# Interface edits in a minibinder against a MarR family regulator

The target is a MarR family transcriptional regulator from Rhodospirillales. Its site combines a largely polar helical surface, rich in serines and basic residues, with strands bearing valines and an arginine. All structures and binding effects described here are computed, not measured.

Target sequence: MRRDKPAENFKLETFFPYLVRIYYRAVSRSVSTIYEKEYDLTVSEWRAMAVLGNSDDPLSAGEIVTRSSIDKVKVSRAISGLTQKGYLERKVDEGDRRKVALQLTRNGYYVFDELVAKVQDLESQLLEGFDAGEKDQLLSLMARVRKNADKLNGSEEM

Starting 64-residue binder: NNLDFEIEFDEELFEMQKIAIKETPEEYRSAYRKAIEEGWSDLQLLKLLIVLNAEYVRKYGDDE

Predicted structure:
């Protein structure tokens, strides 16, 4: 029985939100293979490490939650995992001794630097064959899509 | 559980660790509860929670 409704023209394989999900999973899996296989890091541990490694200053646990876009429970476990692996340490805030901030250890920075080099190489491979203009256009178009999505969700000012 | 690592007590982290342990199987939660019953200090409890939550992640992983 043939449908006469708009859904008759719907093609999932060209539906942009669905394609975004497929591309996300492919790219995310490529990155996760690096940090999971070589350093036994979870995605939350890798993200927390990257937030700390990119910061000039030690961060509170709450600041890690805010910057990582990972829920509080997963950040809490990531902090635990990194601590037990010897990659994360605590430092008492000089201005407020009740505040304890978190930073990577020497070994944590070594691992972070190695991982950054590998993920940057992966990024180059993912974008292989693109010239500089194509890379700029891709990023610009992705930013425009994100801006439109933010408007639809009412979070444009975030 | 190896609790001889050095840390400073951090109330924010302690609260986050307590939230995380509630979402673990009974074996982890019972270990924490027993330490409370035995009168462990907050610093000792924080150290225990860090170890327990790390063991949980090591066994069950971290899915998005």
């Amino acid at each position: 029985m043939r449908r006469d409704k708009p859904a008759e023209n719907f093609k999932l394989e060209t539906f942009f939100p669905y394609l975004v999900r497929i591309y996300y999973r492919a790219v995310s899996r490529s990155v996760s293979t690096i940090y999971e296989k070589e350093y036994d890091l979870t995605v939350s541990e890798w993200r927390a490490m990257a937030v700390l490694g990119n910061s000039d200053d030690p961060l509170s646990a709450g600041e890690i939650v805010t910057r990582s876009s990972i829920d509080k429970v997963k950040v809490s476990r990531a902090i635990s995992g990194l601590t037990q692996k010897g990659y994360l340490e605590r430092k008492v805030d000089e201005g407020d001794r009740r505040k304890v901030a978190l930073q990577l250890t020497r070994n944590g920075y070594y691992v972070f630097d190695e991982l950054v080099a590998k993920v940057q190489d992966l990024e180059s491979q993912l974008l292989e064959g693109f010239d500089a203009g194509e890379k700029d256009q891709l990023l610009s178009l992705m930013a425009r899509v994100r801006k439109n999505a933010d408007k639809l969700n009412g979070s444009e000012e975030m | 559980n190896n609790l001889d690592f050095e840390i400073e007590f951090d109330e924010e982290l302690f609260e986050m660790q307590k939230i995380a342990i509630k979402e673990t199987p009974e074996e982890y939660r019972s270990a924490y509860r027993k330490a409370i019953e035995e009168g462990w200090s907050d610093l000792q409890l924080l150290k225990l929670l860090i170890v327990l939550n790390a063991e949980y992640v090591r066994k069950y992983g971290d899915d998005e």

Each mutant is compared with the parent, the best design so far. Edited residues belong to the binder, and the residues they contact belong to the target.

(1) Isoleucine 19 to tryptophan is paired with aspartate 62 to threonine. Ile19, in helix 1, grazes Lys72 and Val73, while loop residue Asp62 hydrogen-bonds to Thr42 and Ser44. The mutant scores below the parent. It cannot be placed reliably on the target, so the cause is unresolved.

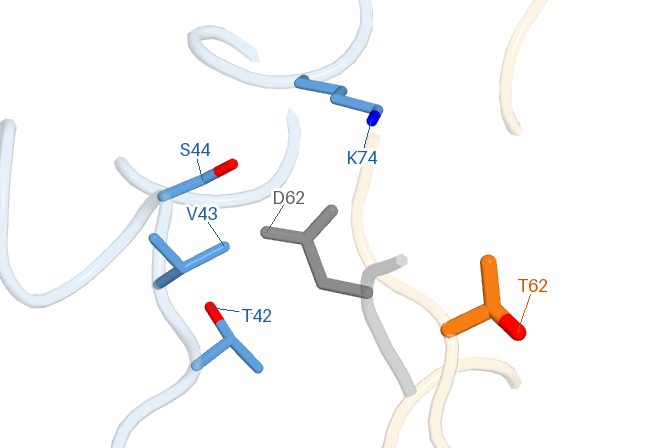
Aspartate 62 to threonine, overlaid on the parent's pose, with the old side chain gray, the new one orange and target Thr42, Val43, Ser44 and Lys74 blue. These views use one predicted model apiece and draw its polar contacts as dashes; some don't hold up in repeat predictions, and the text doesn't count them.

(2) Alanine 20 to threonine accompanies alanine 54 to glutamine. The backbone of Ala20, in helix 1, hydrogen-bonds to Arg77, and Ala54, in helix 3, rests against Ser80 and Gln84. Predicted affinity falls. Larger side chains may crowd these positions, but no dependable pose confirms this.

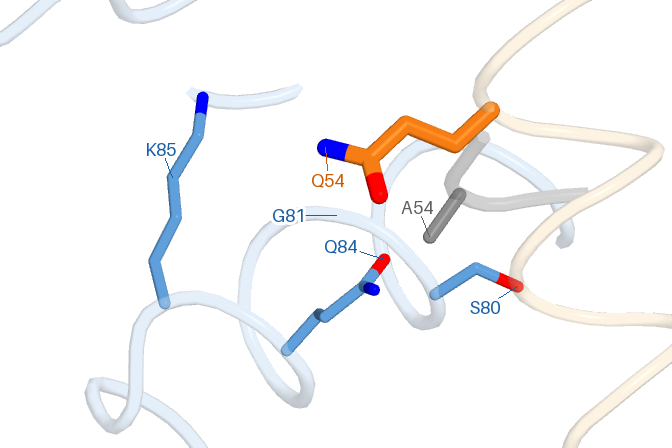
Alanine 54 to glutamine, near target Ser80 and Gln84.

(3) Glutamate 8 to isoleucine is combined with leucine 46 to phenylalanine. Loop residue Glu8 touches Val92, and Leu46, in helix 3, has no steady partner. The mutant scores above the parent and replaces it. Ile8 spans Arg90, Val92 and Val100, and Phe46 meets Arg90. Nonpolar side chains probably suit these strands, although neither edit is isolated.

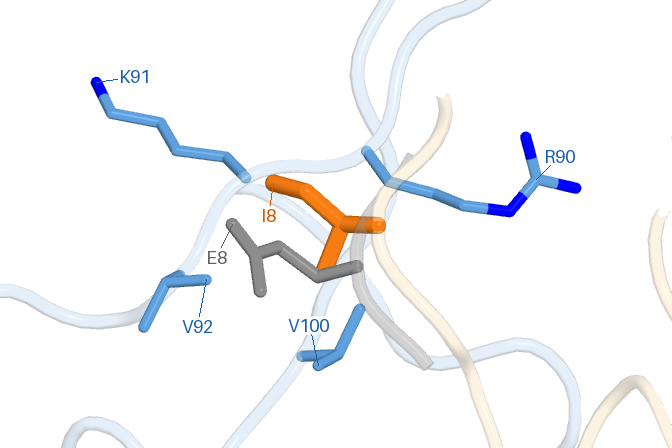
Glutamate 8 to isoleucine, near target Arg90, Val92 and Val100.

(4) Helix 3 receives isoleucine 50 to threonine and asparagine 53 to glutamate. Ile50 lies against Ser80 and Gln84, and Asn53 against Arg77. Predicted affinity rises sharply, and both edits are carried forward. Thr50 keeps the same partners, while Glu53 adds hydrogen bonds to Ser76 and Ser80 as binder Gln17 loses its own. A carboxylate plausibly suits two hydroxyls beside an arginine, though Thr50 may also contribute.

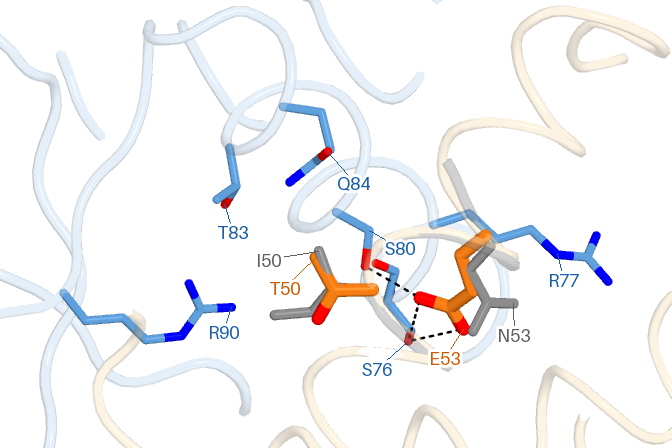
Isoleucine 50 to threonine and asparagine 53 to glutamate, near target Ser76, Arg77, Ser80 and Gln84.

(5) Glutamate 23 to histidine joins aspartate 62 to glycine. Loop residue Glu23 touches Val73 and bonds through its backbone to Arg77. Asp62 contacts Thr42 and Val43, hydrogen-bonds to Ser44 and forms a salt bridge with Lys74. The predicted effect is negative. His23 keeps only the backbone bond and Gly62 has no lasting contact, so either edit could be responsible.

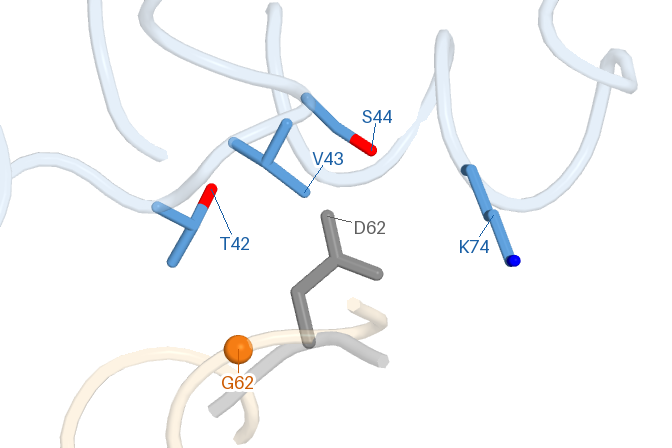
Aspartate 62 to glycine, near target Thr42, Ser44 and Lys74.

(6) Threonine 50 to serine comes with alanine 54 to tyrosine. Both original residues touch Gln84, and Thr50 also meets Ser80. The pair is predicted to destabilize the complex. Tyr54 reaches Gln84 and Lys85, but Ser50 only brushes its partners, and binder Ile7 loses target Arg90. The missing methyl group or the added ring may be the cause.

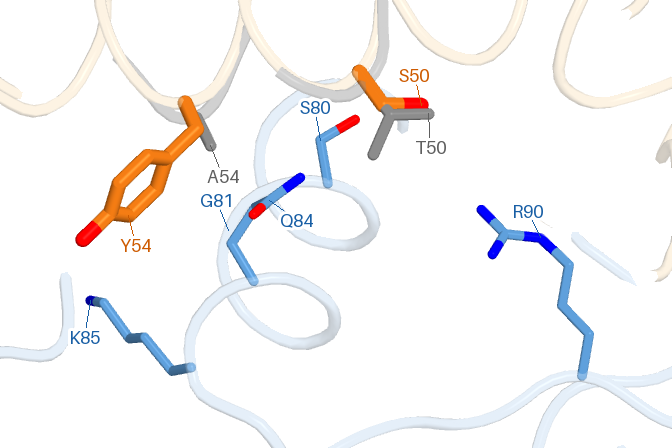
Threonine 50 to serine and alanine 54 to tyrosine, near target Ser80, Gln84 and Lys85.

(7) The edits are aspartate 10 to phenylalanine and glutamate 23 to lysine. Loop residue Asp10 rests on Val100, and Glu23 contacts Val73 and Arg77. This mutant scores far below the parent. Phe10 hardly reaches Val100, Lys23 loses Val73, and binder Ile8 and Leu13 also lose contacts. Removing two acids while adding a base may be unfavorable at this basic site.

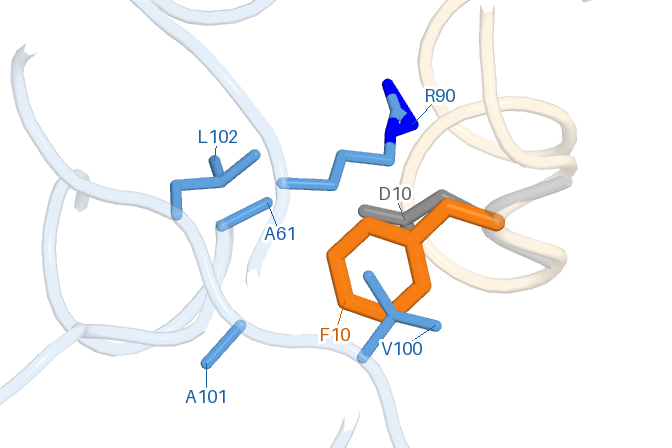
Aspartate 10 to phenylalanine, near target Arg90 and Val100.

(8) Glutamate 12 to tyrosine is paired with glutamate 64 to aspartate. Glu12, in helix 1, hydrogen-bonds to the Gly62 backbone, while terminal Glu64 skims Tyr24, Val43, Arg47 and Lys74. Predicted affinity falls steeply. No reliable pose emerges, so loss of the Gly62 bond is only a possible explanation.

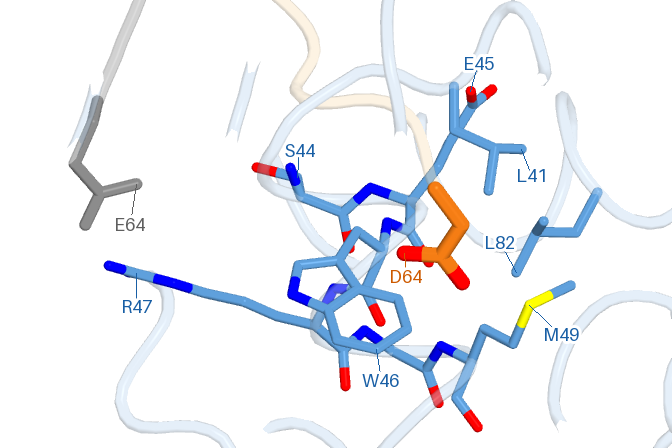
Glutamate 64 to aspartate, overlaid on the parent's pose, with target Ser44, Glu45 and Arg47.

(9) Isoleucine 8 to valine accompanies aspartate 62 to glutamate. Ile8 covers Arg90, Val92 and Val100, and Asp62 engages Thr42, Val43, Ser44 and Lys74. Predicted affinity is essentially unchanged, and the parent stays. Val8 retains both valines, and Glu62 hydrogen-bonds to Thr42 and Ser44 without the salt bridge. These conservative edits appear to preserve the main interactions.

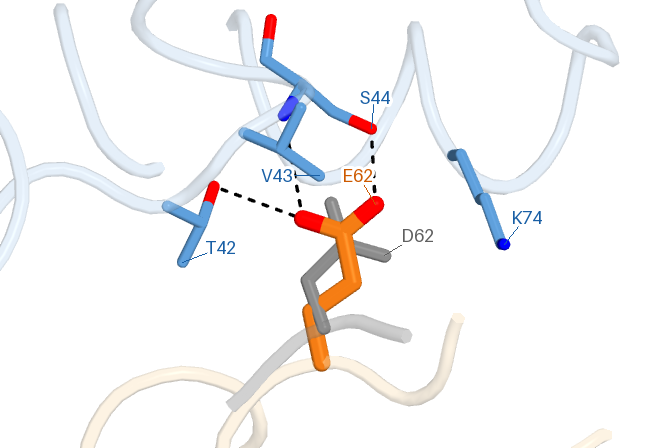
Aspartate 62 to glutamate, near target Thr42, Ser44 and Lys74.

(10) The single edit is leucine 13 to glutamine, in helix 1, where Leu13 sits against Ala61, Ser76 and Ile79. It is predicted to stabilize the complex, and the mutant becomes the parent. Gln13 still touches Ile79 and hydrogen-bonds to Ser80, Arg90 and the Ser76 backbone. Its amide probably satisfies polar groups that leucine cannot.

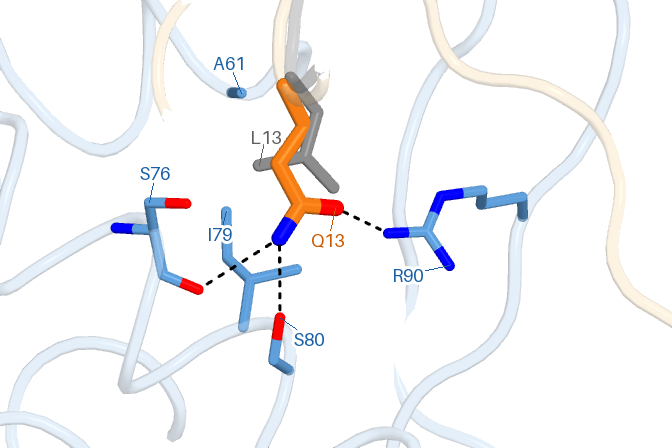
Leucine 13 to glutamine, near target Ser76, Ile79, Ser80 and Arg90.

(11) Methionine 16 to lysine alters a helix 1 residue nestled against Ala61, Val65 and Lys72. The predicted effect is strongly negative. The mutant's placement is uncertain, but a positive charge probably fits poorly on a nonpolar patch beside another lysine.

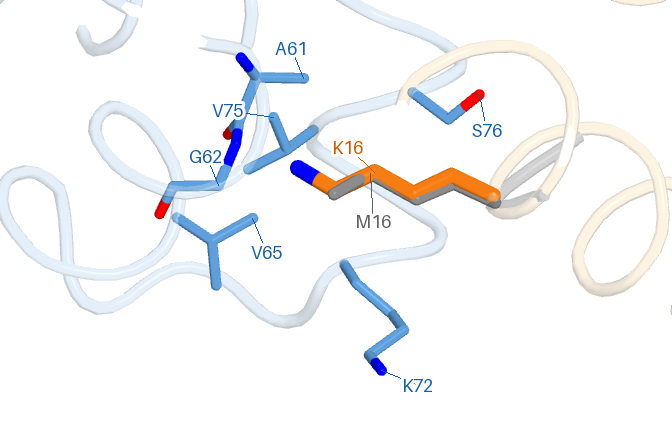
Methionine 16 to lysine, overlaid on the parent's pose, near target Ala61, Val65 and Lys72.

(12) Alanine 20 to methionine enlarges a residue that touches Val73 and bonds through its backbone to Arg77. The mutant scores below the parent. Met20 lies against both, but binder positions 20 and 23 lose their backbone bonds to target Arg77. The added bulk may displace that arginine.

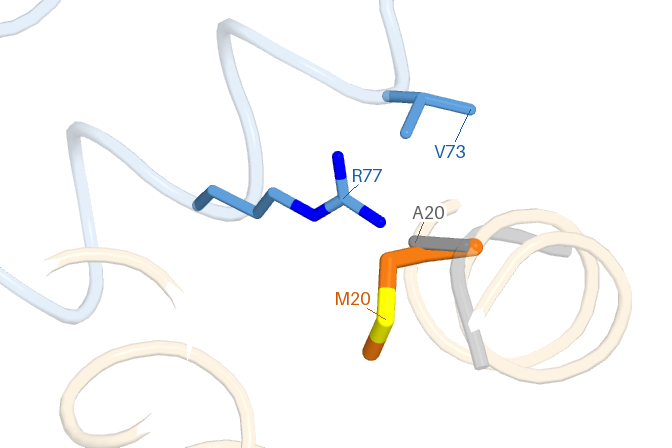
Alanine 20 to methionine, near target Val73 and Arg77.

(13) Aspartate 10 to glutamine is combined with glutamate 64 to lysine. Asp10 now forms a salt bridge with Arg90 besides touching Val100, and Glu64 rests on Val43. Predicted affinity falls markedly. There is no trustworthy pose, although the loss of negative charge resembles that in mutant 7.

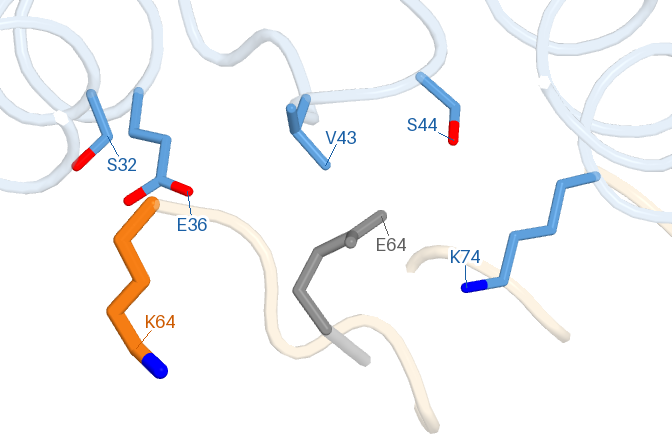
Glutamate 64 to lysine, overlaid on the parent's pose, with target Val43, Ser44 and Lys74.

(14) Glutamate 53 to leucine replaces a residue that hydrogen-bonds to Ser76 and Ser80 and lies along Arg77. The edit is predicted to destabilize the complex greatly. Leu53 retains only Arg77. Binder Gln13 also loses its bond to target Ser80, and binder Asp62 its salt bridge. This isolated edit suggests that the carboxylate supports a wider polar network.

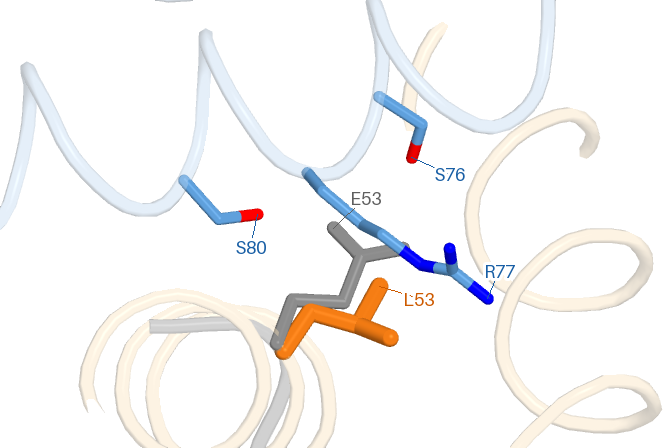
Glutamate 53 to leucine, near target Ser76, Arg77 and Ser80.

(15) Leucine 49 to valine shortens a helix 3 residue that grazes Ser80. The mutant scores about level with the parent and is not retained. Val49 has no steady partner, suggesting that this position contributes little to the interface.

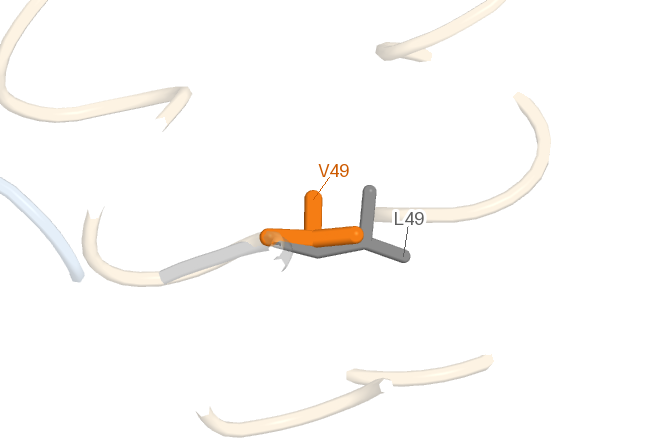
Leucine 49 to valine, with no target residue close enough to draw.

(16) Phenylalanine 9 to methionine changes a loop residue in faint contact with Val100. The predicted effect is neutral, and the parent stays. Met9 touches Val100 just as lightly, so little seems to be gained or lost.

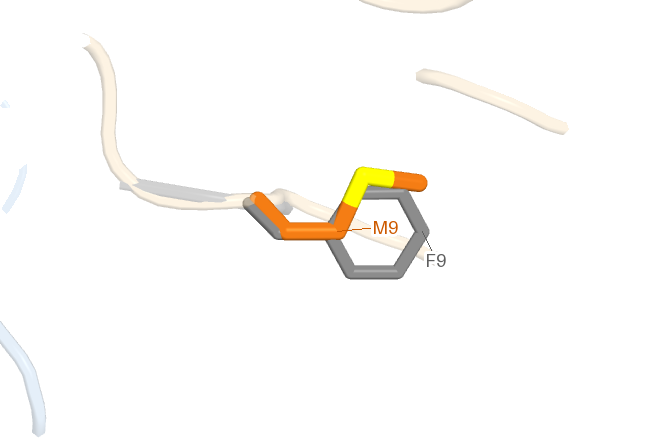
Phenylalanine 9 to methionine, with no target residue within drawing range.

(17) Glutamate 12 to phenylalanine joins alanine 54 to lysine. Glu12 touches Ala61 and bonds to the Gly62 backbone, while Ala54 meets Gln84. The mutant scores far below the parent. Phenylalanine's side chain cannot form that bond, but without a credible pose the two effects remain unresolved.

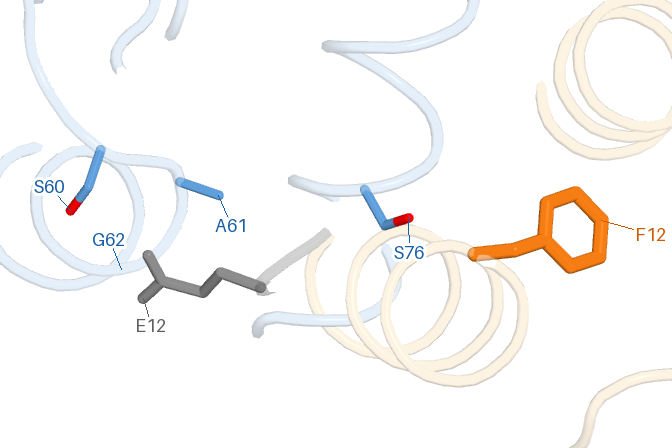
Glutamate 12 to phenylalanine, overlaid on the parent's pose, near target Ser60, Ala61 and Gly62.

The best design overall is mutant 10, which carries Ile8, Gln13, Phe46, Thr50 and Glu53. It scores far above the starting binder, and its interface is predicted with confidence.

Final sequence: NNLDFEIIFDEEQFEMQKIAIKETPEEYRSAYRKAIEEGWSDLQLFKLLTVLEAEYVRKYGDDE

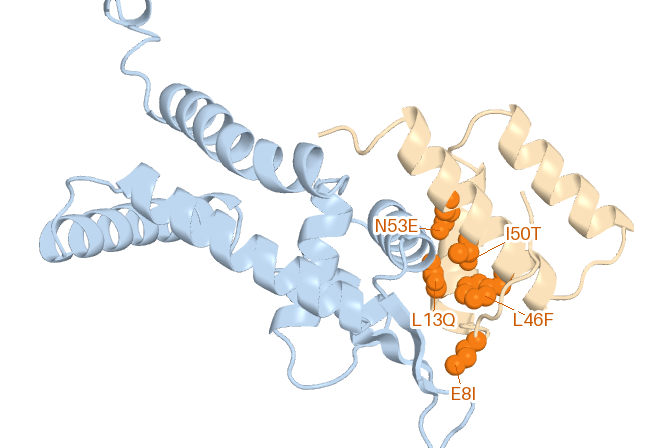
The final complex, with the target pale blue, the binder pale orange and side chains that differ from the start as orange spheres.

The predictions favor a polar center, with binder Glu53 and Gln13 hydrogen-bonding to target Ser76 and Ser80. Leucine scores lower at both positions. Nearby, they favor nonpolar Met16 over lysine against target Ala61 and Val65, and a small Ala20 beside target Arg77. Binder positions 9 and 49 tolerate the nonpolar replacements tried.

Paired edits give less certain guidance. They favor a branched nonpolar residue at binder position 8 against target Val92 and Val100, Phe46 against target Arg90, and Thr50 and a small Ala54 beside target Gln84. They also favor acids at binder positions 10, 12 and 62, facing target Arg90, the Gly62 backbone and Ser44, respectively. The changes to avoid, as modelled, are bulk at binder positions 20 and 54, aromatic rings at 10 and 12, and added positive charge facing this basic site.